Designing a nanobody against an HTH tetR-type domain-containing protein

The target is an HTH tetR-type domain-containing protein, with this sequence: MAAATRVIVTHGLGASTALIAQEAGISNGSLFTYFETKAELFNALYLELKTAMASAALEGLPVGAELREQVFHVWSNWMRWAASNSDKRRAVPKLAVSDDITPATRAAGHKTMGLVAELLERSRANGPMRTVPMGFVAAIMNALAEATMDFIAQDPANADKHSRVGFEAFWRVLN

The starting nanobody, numbered sequentially along its chain: EVQLVESGGGLVQAGGSLRLSCVASGIDIDGLVFAWYRQPPGNERDWVATIGPVSTGYADSVKGRFTVSRDNAKNTLYLQMNSLEPEDTATYYCWDPWNDIWGQGTLVTVSS

Structure prediction before any mutation:
Amino acid sequence: MAAATRVIVTHGLGASTALIAQEAGISNGSLFTYFETKAELFNALYLELKTAMASAALEGLPVGAELREQVFHVWSNWMRWAASNSDKRRAVPKLAVSDDITPATRAAGHKTMGLVAELLERSRANGPMRTVPMGFVAAIMNALAEATMDFIAQDPANADKHSRVGFEAFWRVLN
Amino acid sequence: EVQLVESGGGLVQAGGSLRLSCVASGIDIDGLVFAWYRQPPGNERDWVATIGPVSTGYADSVKGRFTVSRDNAKNTLYLQMNSLEPEDTATYYCWDPWNDIWGQGTLVTVSS
């Protein structure tokens, strides 16, 4: 999986399975022992990355806390995960727009993000975006998160400060 | 194709109870986020409750009186409404916010 992640970030979704196998240090034939098609590999990778991202964001969630505090916890963990997992963070959006990702895999990915999705829905529910489709709300969140992650990457010494600025912008969008 | 169909609305006296159902088709509701909204006559749709995979959230006006739940085997969401007040009179909708699919609505009228 790590080799596929690196190839997608560097060469895009059009990269051959042979290049993925080369990066992993195995033959193309050996790669097909694990996956019958390139599409099958991408579906497995998408779900693995979504699951890892959700698990990292939700670790230690203060369930009894106020909603804003819970959302800030998720945001902060997400920023830290992204800083430590640059290839994975960059690969997810590329996979998300691929036609190779099946509806079943997208549904499974939504399930892994289910608690994050729940927190997001509750956070916007009384605000100006209360009837905006969640896909659009999530797209806005991702845009702010990506901008924050990029800026943290440029100035890691001030990562916590930048993370808080990005969160404040996001929270004001919902409220 | 995803469809949501509400039922269970009707006329009830203040202090009474109703249970609304929302039957989903074209989607497995297990582990997903759904919401109940209501539209009082002549007003906008207001949030009532959200159900996610782990927890639920409620508008302040219904907290303690309304309970949202799901039955995955029947692919159905429920809104249990207790201690109903005339101010709860509205058309109630279930919503799949990720697919942006609303049900047709079910009318609840609470008489004083």

All structures and binding effects below come from computation rather than measurement.

The first round tries G52F/P97F, and predicted affinity falls sharply. In the starting binder, Gly52 in CDR2 only grazes the target's Glu118, while Pro97 in CDR3 rests against the target's Met134 and shares a backbone hydrogen bond with it. With both phenylalanines in place, no reliable binding pose emerges. Two large rings may be more than the interface can hold, but this pair alone cannot show which matters more.

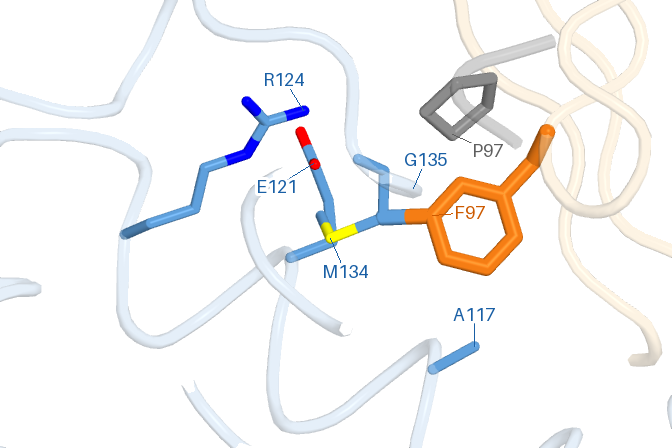
P97F near target Ala117, Glu121, Arg124 and Met134, with the old side chain in gray, the new one in orange and target residues in blue. In every panel, a dashed line is a polar contact in that particular model; the discussion ignores those that don't recur across predictions.

Next comes W95A, which scores below the starting design. The binder's Trp95, in CDR3, lies across the target's Arg124, Thr131 and Val132, whereas alanine holds no lasting contact. Framework Tyr37 also loses its hold on the target's Arg130 and bonds to Glu121 instead. The broad indole ring probably both covers this patch and helps position its neighbors.

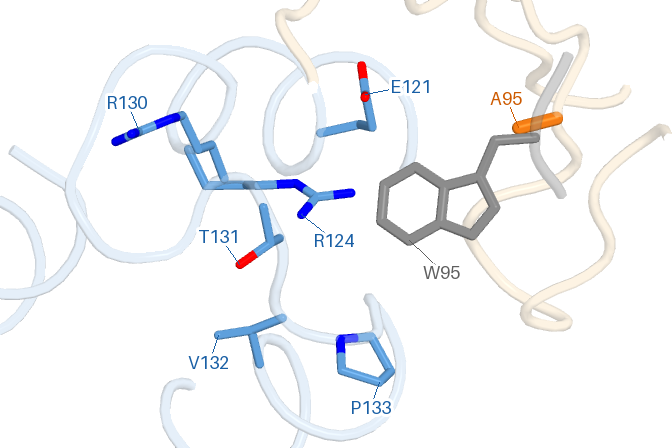
W95A with target Arg124, Arg130, Thr131 and Val132.

With P97F alone, predicted affinity falls. Phenylalanine reaches the target's Ala117, Leu120 and Glu121 as well as Met134, but the backbone hydrogen bond to Met134 disappears, and the binder's Tyr37 again lets go of Arg130. The ring seems to gain its packing by pushing the loop out of place. Since the loss is milder than in the first round, G52F probably added to the damage there.

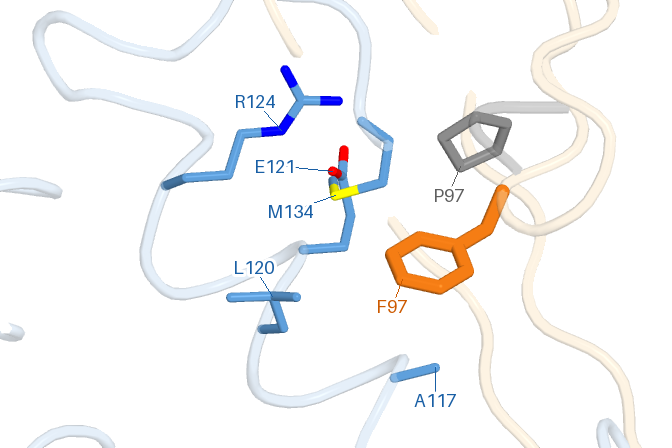
P97F with target Ala117, Leu120, Glu121 and Met134.

W98H scores far below the starting design. Trp98 in CDR3 spans the target's His110, Ala117, Met134, Gly135 and Ala138, a largely nonpolar surface. Histidine only brushes His110 and Met134. Although it is also aromatic, it is probably too small and too polar to cover the same area.

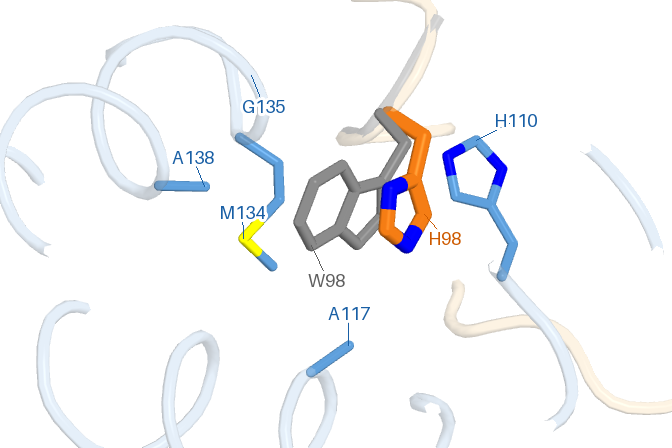
W98H with target His110, Ala117, Met134, Gly135 and Ala138.

The replacement D100E brings a steep fall in predicted affinity. The binder's Asp100, in CDR3, sits against the target's Pro133, and the glutamate variant has no dependable pose. The charge is the same and the side chain is just one methylene longer, so the contacts do not explain an effect this large.

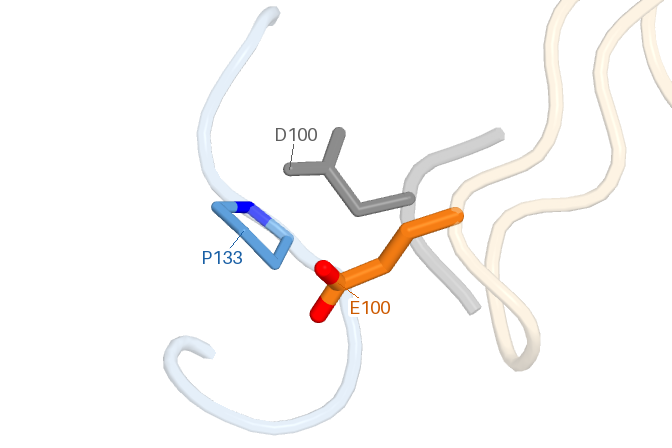
D100E beside target Pro133.

For P97M/W98Q, predicted affinity falls a long way. The original CDR3 pair supplies the backbone bond to the target's Met134 and the tryptophan's packing around it, while the new pair yields no convincing pose. Losing the indole is a plausible cause given W98H, but the longer side chain at binder position 97 could also contribute.

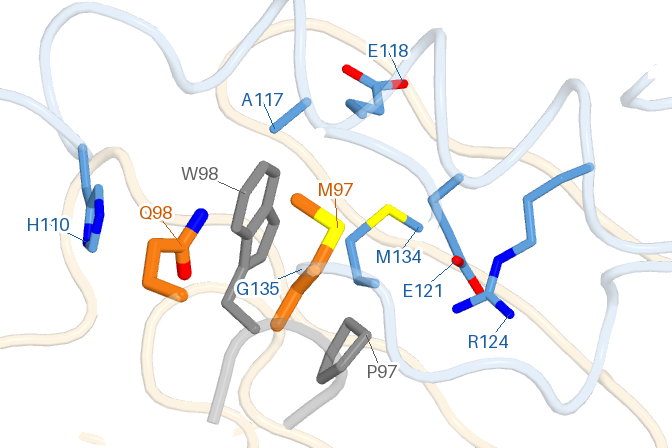
P97M/W98Q with target His110, Ala117, Glu121, Met134 and Gly135.

Then comes P97A, and predicted affinity rises. Like proline, alanine keeps both the backbone hydrogen bond and the packing with the target's Met134. The binder's Trp95 now reaches Pro133, and Trp98 trades Gly135 for Leu120, although CDR2 gives up some contact with Glu118 and Glu121. Removing proline's ring may let the loop settle more comfortably, without the bulk that phenylalanine brought. P97A is kept, and this design becomes the current lead.

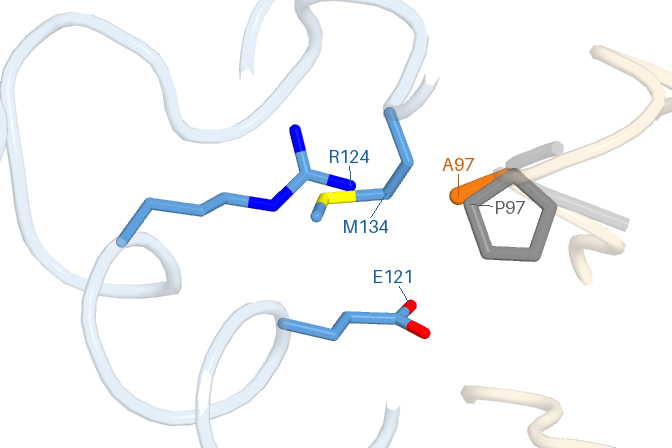
P97A with target Glu121, Arg124 and Met134.

On that background, S55Y scores far below the current lead. Ser55 in CDR2 hydrogen bonds to the target's Glu118, and the tyrosine variant cannot be placed on the target with confidence. Both residues carry a hydroxyl, but tyrosine holds it much farther from the backbone, which probably spoils a close approach to the carboxylate.

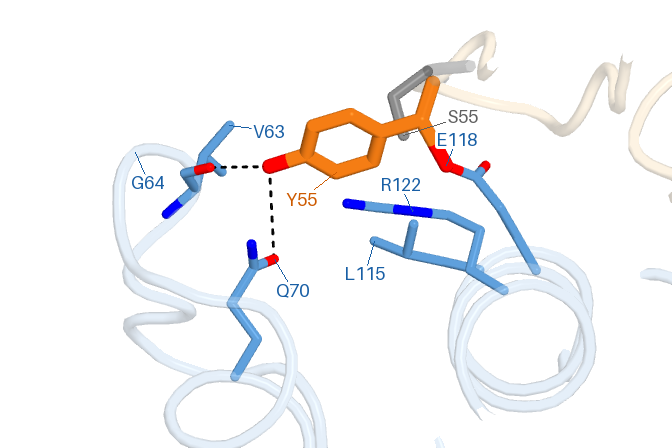
S55Y with target Leu115, Glu118 and Arg122.

A35H sends predicted affinity sharply down. The binder's Ala35, at the end of CDR1, has only a faint contact with the target's Glu121. Histidine packs against that glutamate and hydrogen bonds to it, and the binder gains other contacts with Glu118 and Glu121, while Trp98 loses Leu120. These changes do not account for the drop. Crowding is one possibility, and added hydrogen bonds evidently do not guarantee a better prediction.

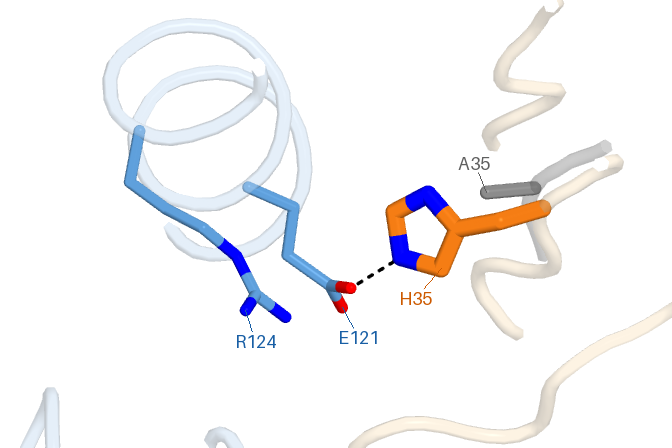
A35H with target Glu121 and Arg124.

The next round, V33S/G57S, scores above the current lead. In CDR1, Val33 lay against the target's Ala117, Glu118 and Glu121, and serine exchanges that packing for a hydrogen bond to Glu121. In CDR2, Gly57 was at the edge of the target's Arg122, and serine now packs against it. The binder's Pro53 and Val54 also close in on Glu118, while contacts lost elsewhere include Asp30's backbone bond to Lys111. Small hydroxyl side chains plausibly suit this charged helix face, though the gain cannot be assigned to either serine alone. Both join P97A in the current lead.

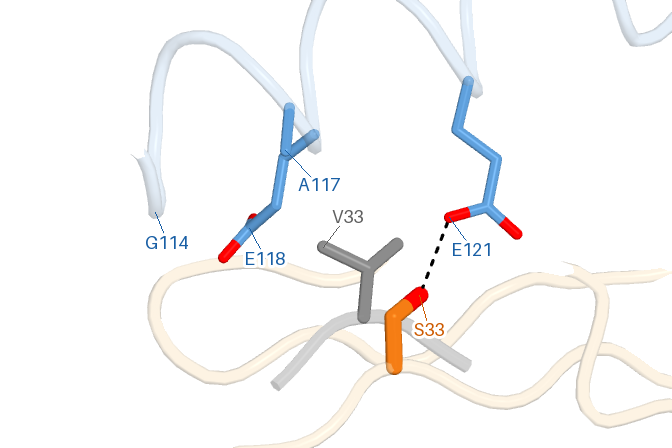
V33S with target Ala117, Glu118 and Glu121.

G31D leaves predicted affinity about where it was. Gly31 in CDR1 has no stable contact, and aspartate forms a salt bridge with the target's Lys111. An ion pair at the rim of an interface competes with water, which may be why it adds so little. The current lead keeps its glycine.

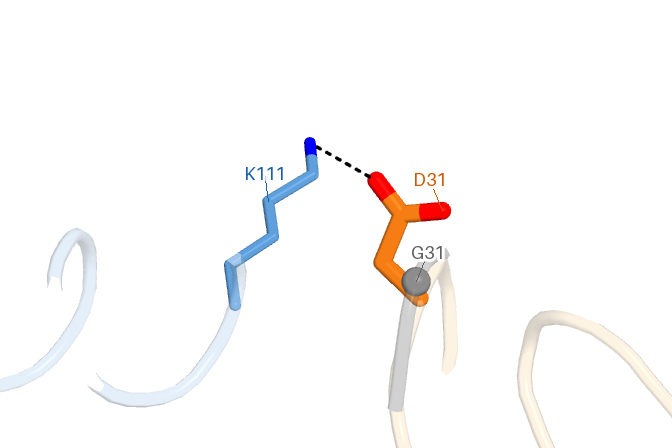
G31D beside target Lys111.

With T50A/G52D, the design scores far below the current lead. In CDR2, Thr50 lightly touches the target's Glu121 and Gly52 lightly touches Glu118, and the variant has no trustworthy pose. Aspartate would put a negative charge near both glutamates, in a spot that may have little room for any side chain. The effect of T50A cannot be separated from this.

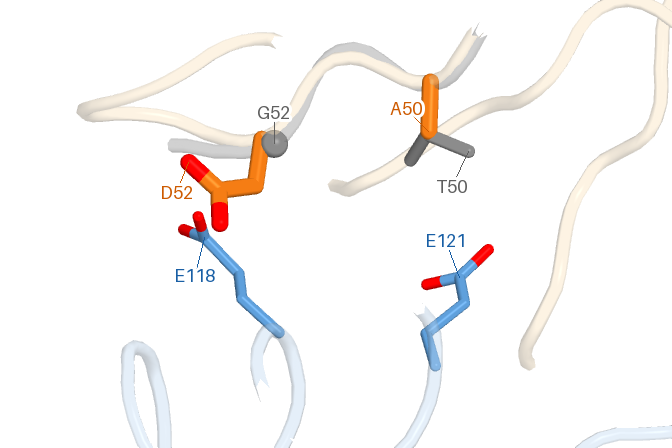
T50A/G52D laid onto the earlier design's pose, with target Glu118 and Glu121.

P53L/V54L scores about level with the current lead and is not kept. In CDR2, Leu53 makes a backbone hydrogen bond to the target's Glu118 where proline only packed against it. Leu54 retains valine's packing and backbone bond to Glu118 and also reaches Leu115. The tip of this loop appears to accept larger aliphatic side chains without benefiting from them.

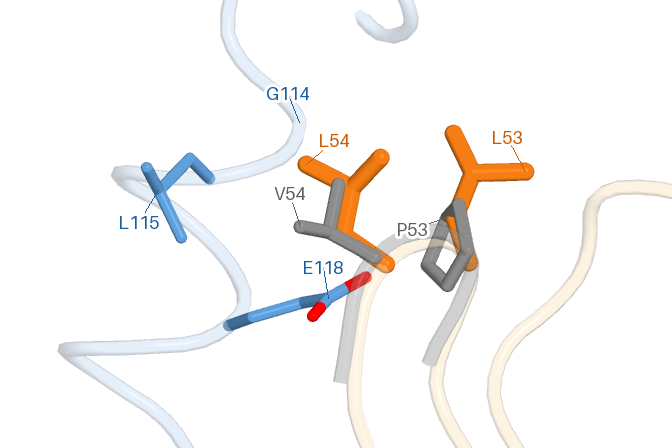
P53L/V54L with target Gly114, Leu115 and Glu118.

Predicted affinity also holds steady with P53G. Glycine swaps proline's packing on the target's Glu118 for a backbone hydrogen bond, and the binder's Val54 shifts its packing from Glu118 to Leu115. Proline lacks the backbone NH that glycine and leucine can offer a carboxylate, so the new bond may simply offset the lost packing and rigidity. Pro53 stays.

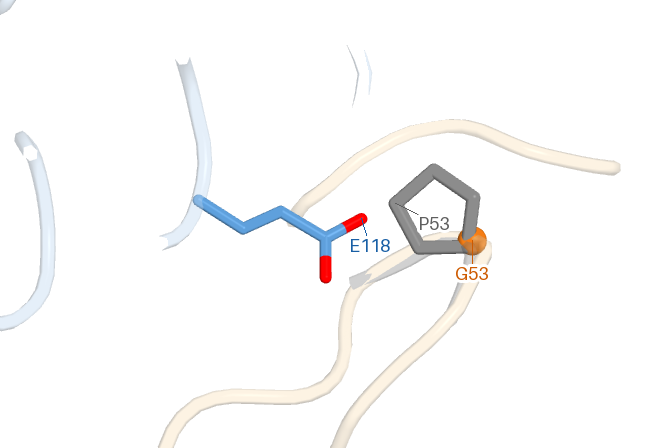
P53G beside target Glu118.

G52Y produces a large fall in predicted affinity. Where the binder's glycine hardly met Glu118, tyrosine presses against the target's Glu118, Glu121 and Arg122. In exchange, the binder loses Val54's packing on Glu118, Ser55's backbone bond to it, and the salt bridge from framework Asp46 to Arg130. The ring probably acts as a wedge. Together with the phenylalanine and aspartate variants, this suggests that glycine's lack of a side chain lets CDR2 lie close to the helix.

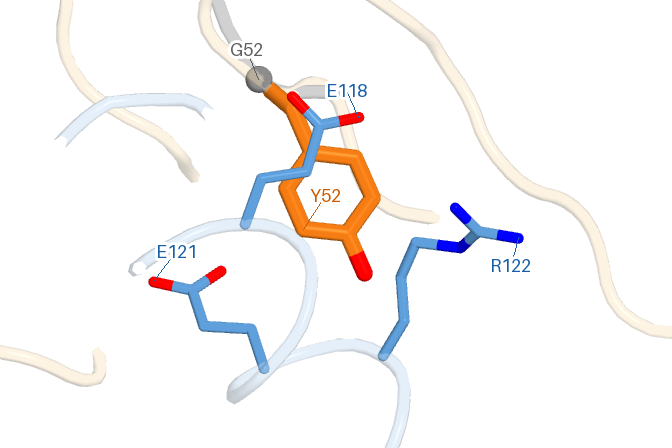
G52Y with target Glu118, Glu121 and Arg122.

S33V/A97P restores two starting residues, and predicted affinity falls. The binder's Val33 again packs against the target's Ala117, Glu118 and Glu121 in place of serine's hydrogen bond. Pro97 keeps the Met134 contacts and also touches Glu121. CDR1 regains contacts with Lys111, but Val54 and Ser55 lose their backbone bonds to Glu118. Ser57 alone therefore does not sustain the current lead's advantage, although this round does not divide the loss between the two reversions. Neither is kept.

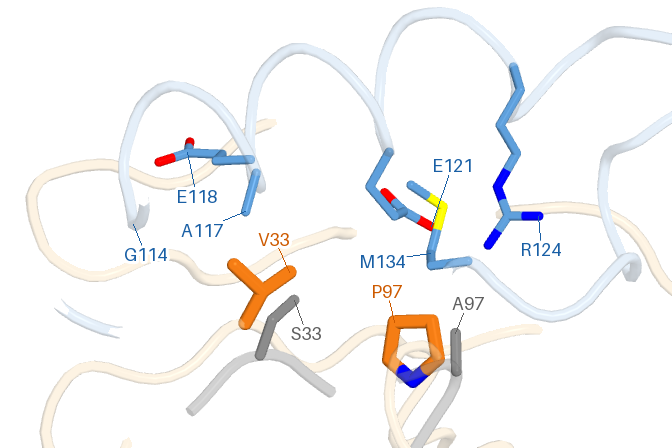
S33V/A97P with target Ala117, Glu118, Glu121 and Met134.

The best design overall carries V33S/G57S/P97A. It scores above the starting nanobody, and its predicted interface is moderately confident.

Its sequence is: EVQLVESGGGLVQAGGSLRLSCVASGIDIDGLSFAWYRQPPGNERDWVATIGPVSTSYADSVKGRFTVSRDNAKNTLYLQMNSLEPEDTATYYCWDAWNDIWGQGTLVTVSS

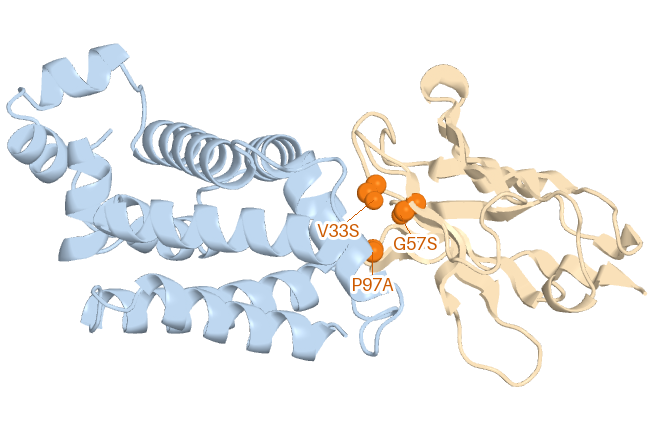
The whole final complex, with the target in pale blue, the binder in pale orange and the side chains that differ from the start as orange spheres.

For this target, the predictions favor large aromatic residues at two CDR3 positions: Trp95 over the target's Arg124 and Thr131 to Pro133, and Trp98 over His110, Ala117, Met134 and Ala138. Between them, binder position 97 does best as a small alanine that preserves the backbone bond to Met134, and at position 100 aspartate is preferred to glutamate. The framework also contributes in the model, with Tyr37, Glu44, Arg45 and Asp46 gathered around the target's Arg130, Trp47 on Ala125 and Asn126, and Trp102 on Thr131, though none of these binder positions was varied.

Along the target helix bearing Glu118, Glu121 and Arg122, the predictions favor small binder residues and short hydrogen bonds: serine at 55, the serine pair at 33 and 57, glycine at 52 and alanine at 35. Binder positions 31, 53 and 54 tolerate the replacements tried, with no clear gain. The changes to avoid are shrinking either CDR3 tryptophan, putting bulky rings at 35, 52, 55 or 97 even when they add contacts, and probably placing negative charge at 52, beside the target's glutamates.